# Editing a nanobody against an anti-sigma factor antagonist

The target is an anti-sigma factor antagonist from a Thermoleophilaceae bacterium, possibly one domain of the full protein. Its site spans an acidic stretch of β-strand, a neighbouring helix and nearby loops.

Target sequence: MADGGMVGLEIEERDEVVIARLTGELDIAEATFTGEAIAAAVSTARLGLVVDCSKLEFIDSSGIAMLFSLARRLASRRQSMRVAADPEGPVARVLEIVEFERAAPVVAEPEAAITDIQSPPA

Starting nanobody: QVQLVESGGGLVQAGGSLRLSCAASESISSLLAMGWFRQAPGPEREFVATIFIGSGSPYYRNSVKGRFTISRDNAKNTVYLQMNNMKPEDTAVYYCAAGRKVSLFNPKGYSYWGQGTQVTVSS

Co-folded model of the target and the binder:
Amino acid sequence: MADGGMVGLEIEERDEVVIARLTGELDIAEATFTGEAIAAAVSTARLGLVVDCSKLEFIDSSGIAMLFSLARRLASRRQSMRVAADPEGPVARVLEIVEFERAAPVVAEPEAAITDIQSPPA
Amino acid sequence: QVQLVESGGGLVQAGGSLRLSCAASESISSLLAMGWFRQAPGPEREFVATIFIGSGSPYYRNSVKGRFTISRDNAKNTVYLQMNNMKPEDTAVYYCAAGRKVSLFNPKGYSYWGQGTQVTVSS
Repeated sequence: MADGGMVGLEIEERDEVVIARLTGELDIAEATFTGEAIAAAVSTARLGLVVDCSKLEFIDSSGIAMLFSLARRLASRRQSMRVAADPEGPVARVLEIVEFERAAPVVAEPEAAITDIQSPPA
Repeated sequence: QVQLVESGGGLVQAGGSLRLSCAASESISSLLAMGWFRQAPGPEREFVATIFIGSGSPYYRNSVKGRFTISRDNAKNTVYLQMNNMKPEDTAVYYCAAGRKVSLFNPKGYSYWGQGTQVTVSS
């Protein structure tokens, strides 16, 4: 049954960075499955993960918890994580309110996040 | 460019088991994911299971969790779907799919497809 309002999840890999692009609405109905799918896609041999929320229309506390859980998992494996969000959009506002940047950087452009992960620190 | 060939379909009684195989024509290590969709009489192919090649981690539709297991053998460039406790509603043509980029639930998000193998579960 195809369901309007379901979260869309597109995954690709670019030069050892996994990009997970979210669309639609991320809430309690789908947060756990979405988080597990993204975690499954990120091999421990990869540099890191970009969660691209720039087209995501809605996120609730369950979706936020999922993002924090991903950040903790990647940190424990010494992998980088970035979240991309439209600075004029509702998801960026929620990420600011919960201070998500304490867990992983939030950036405006997903391409910048990919480049940032690929540039090792000096 | 990647050719996928399914095998292992057939007739099975309700409660029985069947194992599908999907062999790829080249190394699967370059793929992000491989998985299975199925099409019963009706308009759409539905997602069954996907395995992410790098991690080996699986993801399943809810109605098959606990009954179906997807696995991979990188040395043989093959993905398997073990189907246990089969039910008549599992009757469908099963398609192997793969991609270097995937949209998890959407058949249009997978680039490579097999020809399909019929699975029929009799009561």

All structures and outcomes here come from computational prediction, not from measurement. Each variant is compared with the parent sequence, meaning the best design so far. Edits are always in the nanobody, and numbering runs sequentially along each chain rather than following an antibody scheme.

## Variant 1

In CDR2, Ser57 rests on target Ala40, and Tyr59 on target Phe33 and Ala37. What do Ser57Glu and Tyr59His do?

Result: Computed binding goes down, and the complex cannot be modelled with confidence. These more polar side chains may suit the nonpolar helix face poorly.

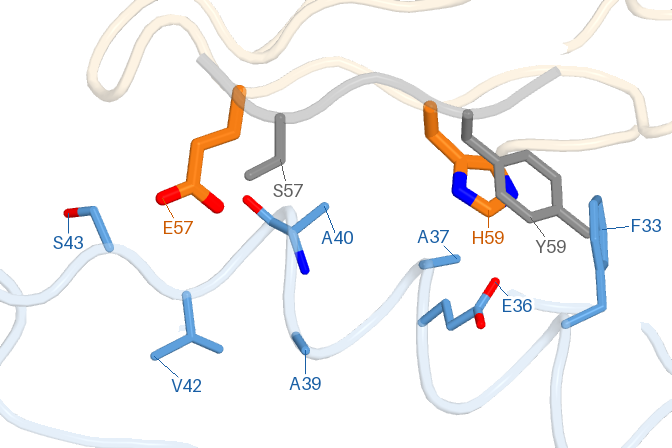
Tyr59His and Ser57Glu near target Phe33, Ala37 and Ala40, with old side chains gray, new ones orange and target residues blue. Here and below, any dashes link polar atoms that lie close in one sampled model; the description keeps to bonds found in a majority of the models.

## Variant 2

In CDR3, Val102 shares a backbone hydrogen bond with target Ile11, while Ser103 grazes target Leu9 and Glu10. How do Val102Asp and Ser103Asp fare?

Result: Predicted binding is much weaker, with no reliable arrangement of the chains. The added negative charges are probably repelled by the target strand's glutamates.

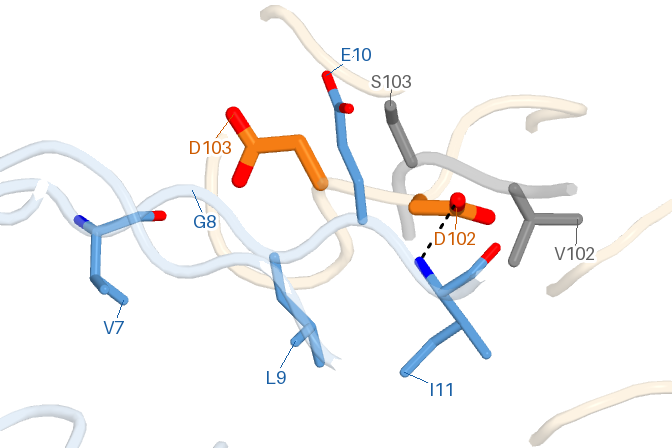
Val102Asp and Ser103Asp beside target Leu9, Glu10 and Ile11.

## Variant 3

CDR1's Leu32 touches target Ile11 and Glu12. CDR2's Phe52 covers target Ile11, Ala40 and Ala41, and Ser55 hydrogen-bonds to the target's Ala40 backbone while touching its Ser43. What follows from Leu32His, Phe52Ile and Ser55Gly?

Result: The variant comes out far behind in the prediction, and its placement is uncertain. Losing the aromatic ring or the serine hydroxyl could be responsible, as could the more polar histidine.

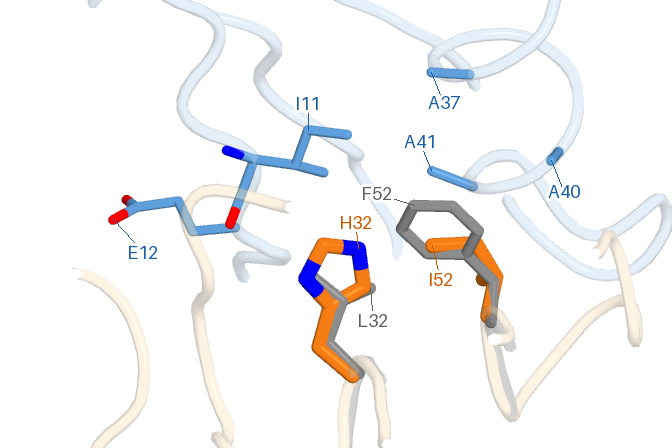
Leu32His and Phe52Ile, overlaid on the parent's pose, near target Ile11, Glu12, Ala40 and Ala41.

## Variant 4

Phe52 bridges the target's strand and helix, and Val102 pairs with the backbone of target Ile11. What happens when Phe52Trp and Val102Leu enlarge both?

Result: The pair is expected to reduce affinity sharply, and no trustworthy complex emerges. Crowding around target Ile11 is a plausible cause.

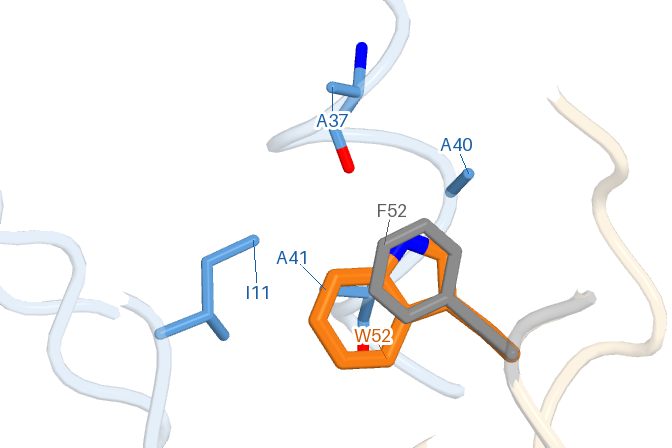
Phe52Trp, overlaid on the parent's pose, near target Ile11, Ala40 and Ala41.

## Variant 5

Leu32 and Val102 both meet target Ile11, and Ser55 bonds to the backbone of target Ala40. How do Leu32Ile, Ser55Leu and Val102Ser compare?

Result: The nanobody is predicted to bind far more weakly, in no well-defined position. Leucine cannot make Ser55's side-chain hydrogen bond, which may account for part of the loss.

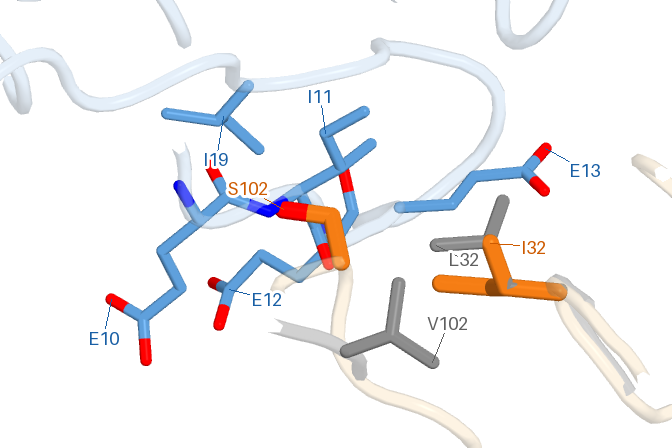
Val102Ser and Leu32Ile, overlaid on the parent's pose, near target Glu10, Ile11 and Glu12.

## Variant 6

Ser57 and Tyr59 lie against the target helix, and Ser103 only brushes target Leu9 and Glu10. What comes of Ser57Val, Tyr59Ile and Ser103Met?

Result: Computed binding goes up, making this the parent sequence. Val57 keeps target Ala40, Ile59 touches target Phe33, Ala37 and Ala40, and Met103 packs against target Glu10. The nanobody's Lys101 also no longer sits close to the like-charged target Arg21. Added nonpolar contact probably helps, though no single edit can be credited.

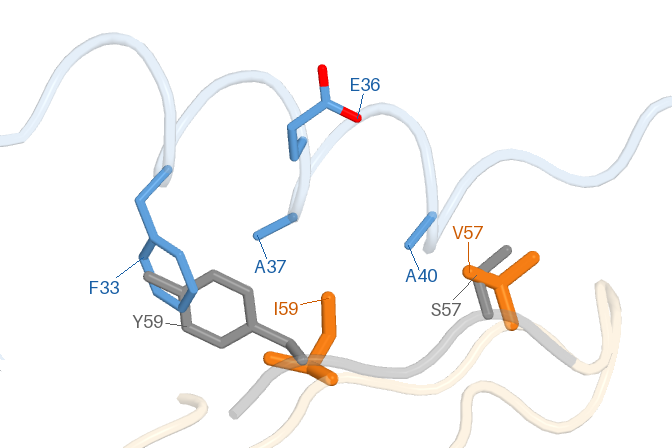
Tyr59Ile and Ser57Val against target Phe33, Ala37 and Ala40.

## Variant 7

Leu32 now touches target Ile11, which Phe52 also covers along with target Ala40 and Ala41. What is the effect of Leu32Ile and Phe52Asn?

Result: Predicted binding is much weaker, and the docking is unreliable. A small polar asparagine is probably a poor substitute for a ring on this hydrophobic patch.

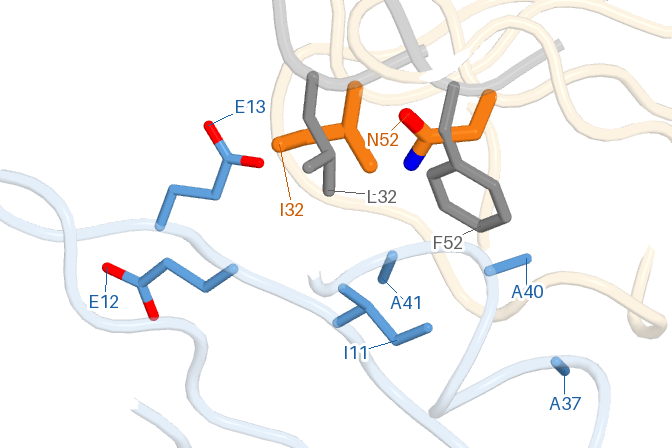
Phe52Asn and Leu32Ile near target Ile11, Ala40 and Ala41.

## Variant 8

Lys101 in CDR3 lies against target Glu10 and Glu12, Leu32 against target Ile11, and Ser55 bonds to target Ala40. What do Leu32Ile, Ser55Val and Lys101Glu bring?

Result: Computed binding falls steeply, leaving no dependable model of the complex. Placing a negative charge between two glutamates and removing the serine hydroxyl are both likely costs.

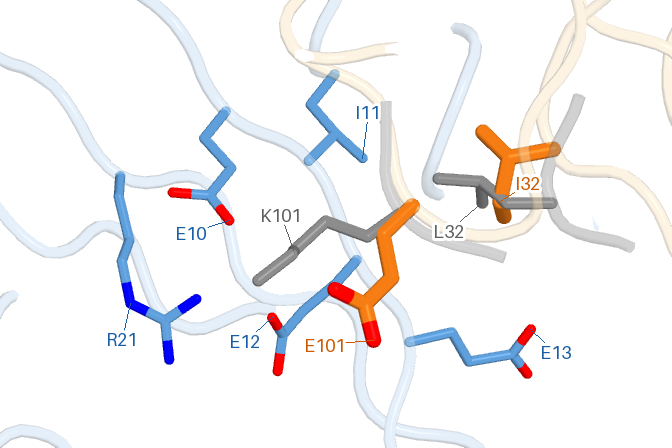
Lys101Glu and Leu32Ile near target Glu10, Ile11, Glu12 and Arg21.

## Variant 9

Ser55 bonds to target Ala40 and touches target Ser43, while CDR3's Leu104 makes only glancing contact with target Leu9 and Ala37. How do Ser55Gln and Leu104Ile perform?

Result: This variant comes out behind in the prediction. Ile104 packs against target Ile11 and Ala37, while Gln55 keeps target Ser43 but loses the hydrogen bond. That loss may outweigh the new packing.

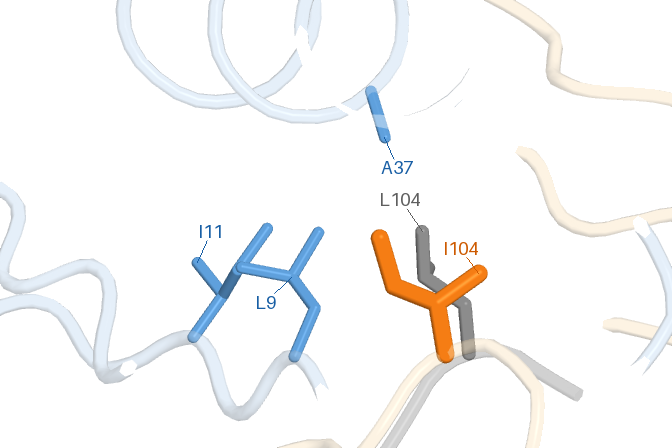
Leu104Ile among target Leu9, Ile11 and Ala37.

## Variant 10

Leu32 touches target Ile11, whereas Tyr110 in CDR3 has no consistent target contact. What results from Leu32Val and Tyr110Trp?

Result: The variant is predicted to bind much more tightly and becomes the parent sequence. Val32 touches both target Ile11 and Glu12, while Trp110 still makes no lasting contact. The shorter valine may fit the strand better, or tryptophan may support CDR3 indirectly. The contacts alone do not explain so large a gain.

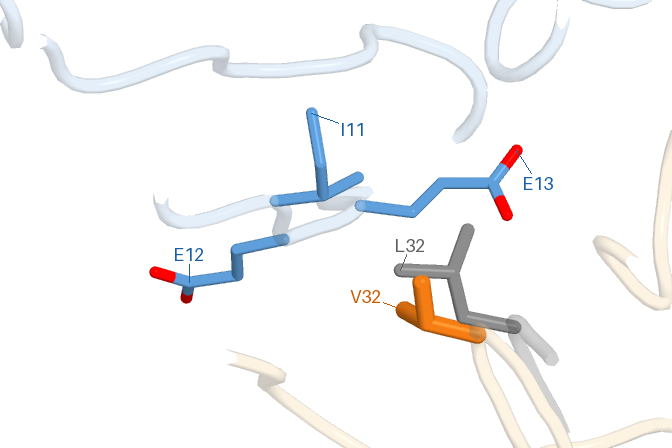
Leu32Val beside target Ile11, Glu12 and Glu13.

## Variant 11

Ser55 and Val57 meet target Ala40, with Ser55 also touching target Ser43, and Val102 pairs with target Ile11. What do Ser55Asn, Val57Ser and Val102Ala change?

Result: These edits are expected to reduce affinity greatly. Both hydrogen bonds survive and Ser57 still touches target Ala40, but Asn55 loses target Ser43, and Val32 loses target Ile11 and Glu12. Hydrogen bonds without the surrounding packing appear insufficient.

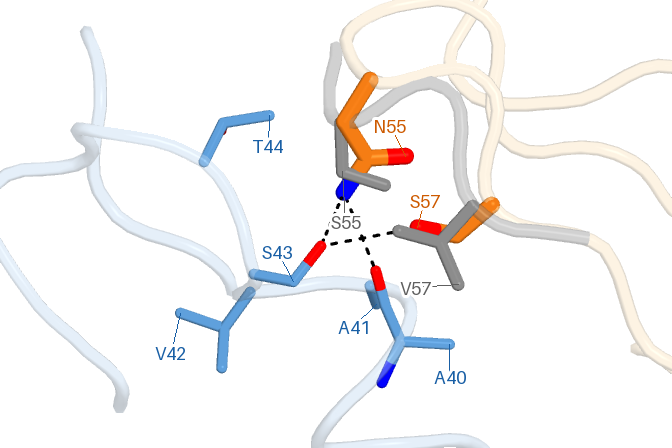
Ser55Asn and Val57Ser near target Ala40 and Ser43.

## Variant 12

In this parent, Leu104 packs against target Leu9 and shares a backbone hydrogen bond with it, while Ser55 still bonds to target Ala40. Where do Ser55Ala and Leu104Ser lead?

Result: Predicted binding is far weaker, and the model settles on no convincing complex. Removing a hydroxyl at one end of the site and a hydrophobic side chain at the other probably loosens both holds.

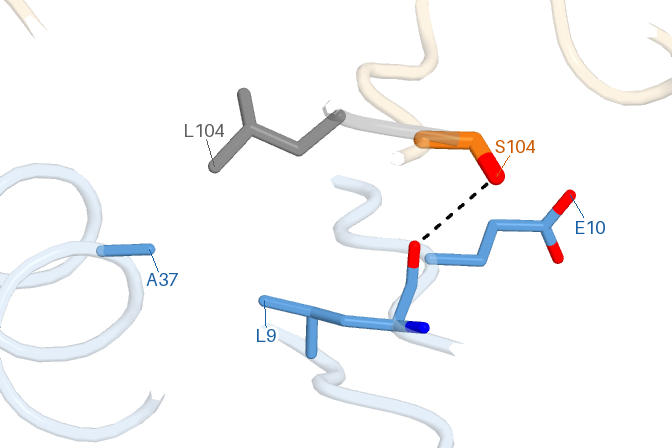
Leu104Ser near target Leu9, Glu10 and Ala37.

## Variant 13

Leu104 meets target Leu9 through both backbone and side chain. What does Leu104Val do alone?

Result: The edit is expected to enhance affinity and is carried forward. Val104 keeps both interactions with target Leu9 and adds packing against target Ile11, although Ile59 loses target Ala40. A compact, β-branched side chain seems to fit well between these strand residues.

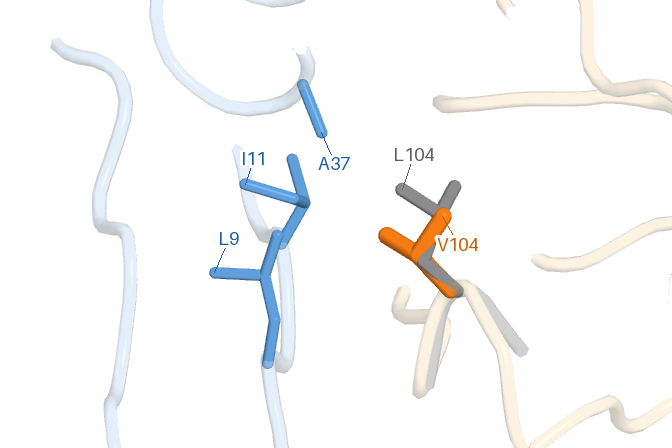
Leu104Val among target Leu9, Ile11 and Ala37.

## Variant 14

Gly54 in CDR2 skims target Ser43 and Arg46, Val104 sits against target Leu9 and Ile11, and CDR3's Phe105 touches target Phe33. How do Gly54Arg, Val104Ile and Phe105Tyr fare?

Result: Computed binding goes down sharply. Ile104 and Tyr105 keep the old contacts, and the nanobody's Phe47 reaches target Phe33, but Met103 loses target Gly8. Arg54 presses against target Arg46, so charge repulsion is a likely contributor.

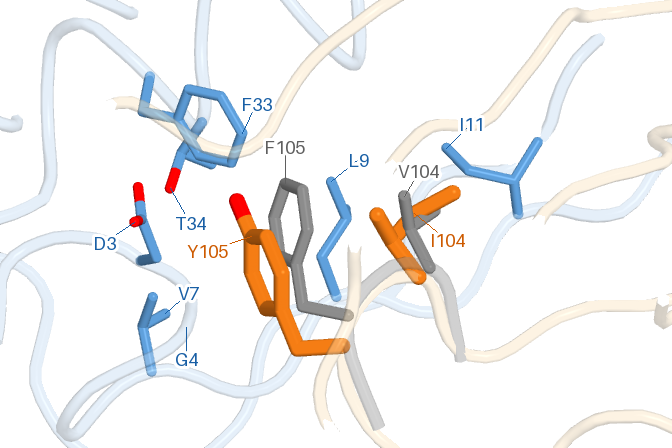
Phe105Tyr and Val104Ile near target Leu9, Ile11 and Phe33.

## Variant 15

Lys101 lies against target Glu10 and Glu12, close to target Arg21, and Val104 bonds to the backbone of target Leu9. What follows from Lys101Arg and Val104Pro?

Result: Predicted binding is essentially unchanged, so the parent sequence stays. Arg101 forms salt bridges with both glutamates while remaining near target Arg21. Pro104 keeps the packing but, lacking a backbone NH, loses the hydrogen bond. Met103 trades target Gly8 for Leu9, and Phe105 gains target Ala37. The gains and losses may cancel.

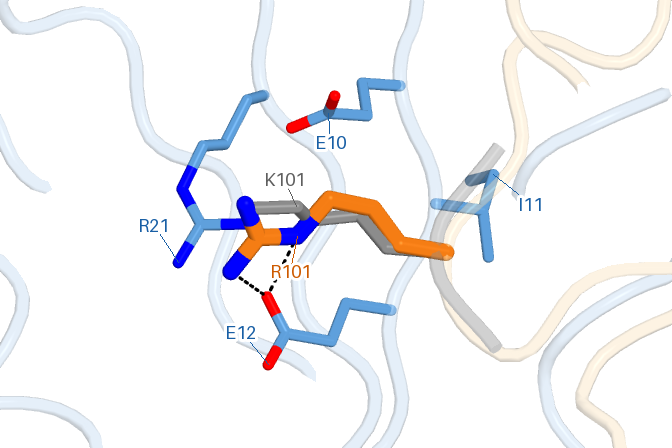
Lys101Arg beside target Glu10, Glu12 and Arg21.

## Variant 16

Val57 rests on target Ala40, and Val102 pairs with the backbone of target Ile11. What about Val57Trp and Val102Met?

Result: The nanobody is predicted to bind more weakly. Both positions keep their contacts, Met102 adds packing against target Ile11, and Met103 reaches target Leu9. However, Val32 loses target Ile11 and Glu12, suggesting that the extra bulk displaces CDR1.

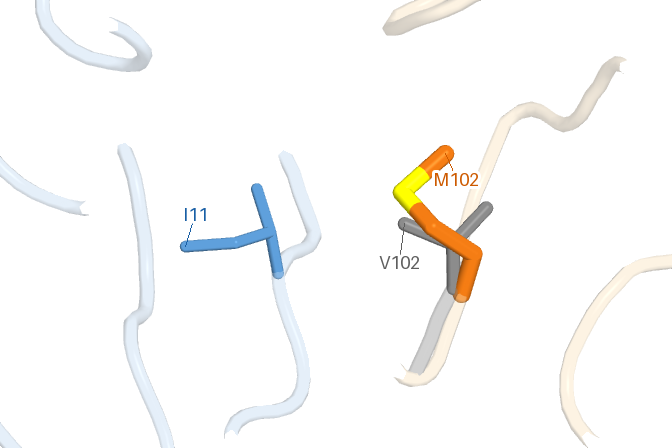
Val102Met beside target Ile11.

## Variant 17

Pro58 in CDR2 has no regular target contact, Lys101 touches target Glu10 and Glu12, and Phe105 touches target Phe33. How do Pro58Val, Lys101Arg and Phe105Val compare?

Result: The variant comes out far behind in the prediction. Arg101 forms a salt bridge with target Glu12, Val105 and Ile59 touch target Phe33, and Val58 stays off the target. Met103 loses target Gly8, and Val104 loses target Ile11. Since arginine appeared in variant 15 without a net loss, suspicion falls on the missing ring or proline.

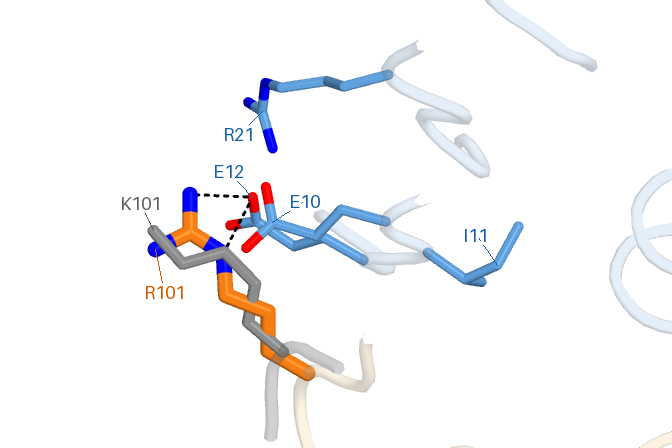
Lys101Arg near target Glu10, Glu12 and Arg21.

## What this target wants

The best design is variant 13, which carries Leu32Val, Ser57Val, Tyr59Ile, Ser103Met, Leu104Val and Tyr110Trp. It is predicted to bind much more tightly than the starting nanobody, with a confidently modelled interface.

Its sequence: QVQLVESGGGLVQAGGSLRLSCAASESISSLVAMGWFRQAPGPEREFVATIFIGSGVPIYRNSVKGRFTISRDNAKNTVYLQMNNMKPEDTAVYYCAAGRKVMVFNPKGWSYWGQGTQVTVSS

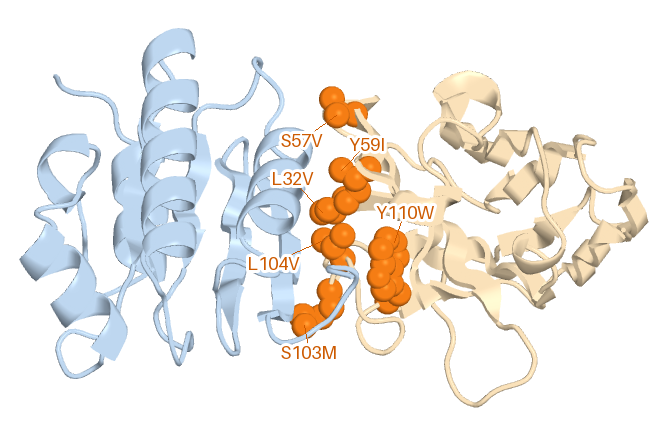
The whole complex, with the target pale blue, the nanobody pale orange and side chains that differ from the start as orange spheres.

Along the target strand, the predictions favor backbone pairing of nanobody residues 102 and 104 with target Ile11 and Leu9, surrounded by compact hydrophobic side chains: valine at 32, 102 and 104. Met103 adds packing against target Gly8 and Glu10. Position 101 suits a positive charge facing target Glu10 and Glu12, and framework Arg61 forms a salt bridge with target Asp3.

On the helix side, they favor Phe52 spanning target Ile11, Ala40 and Ala41, and Ser55 bonding to the target's Ala40 backbone. Nonpolar Val57, Ile59 and Phe105 cover target Ala40, Ala37 and Phe33, respectively. Trp110 belongs to the favored set, though its role is unclear.

The predictions disfavor acidic residues facing the strand, a positive charge beside target Arg46, polar replacements at the hydrophobic contacts, and extra bulk at 52, 57 or 102. Every variant that replaces Phe52, Ser55 or Val102 falls behind in the prediction. Only Leu104Val is tested alone, so the other preferences are inferences from combined edits.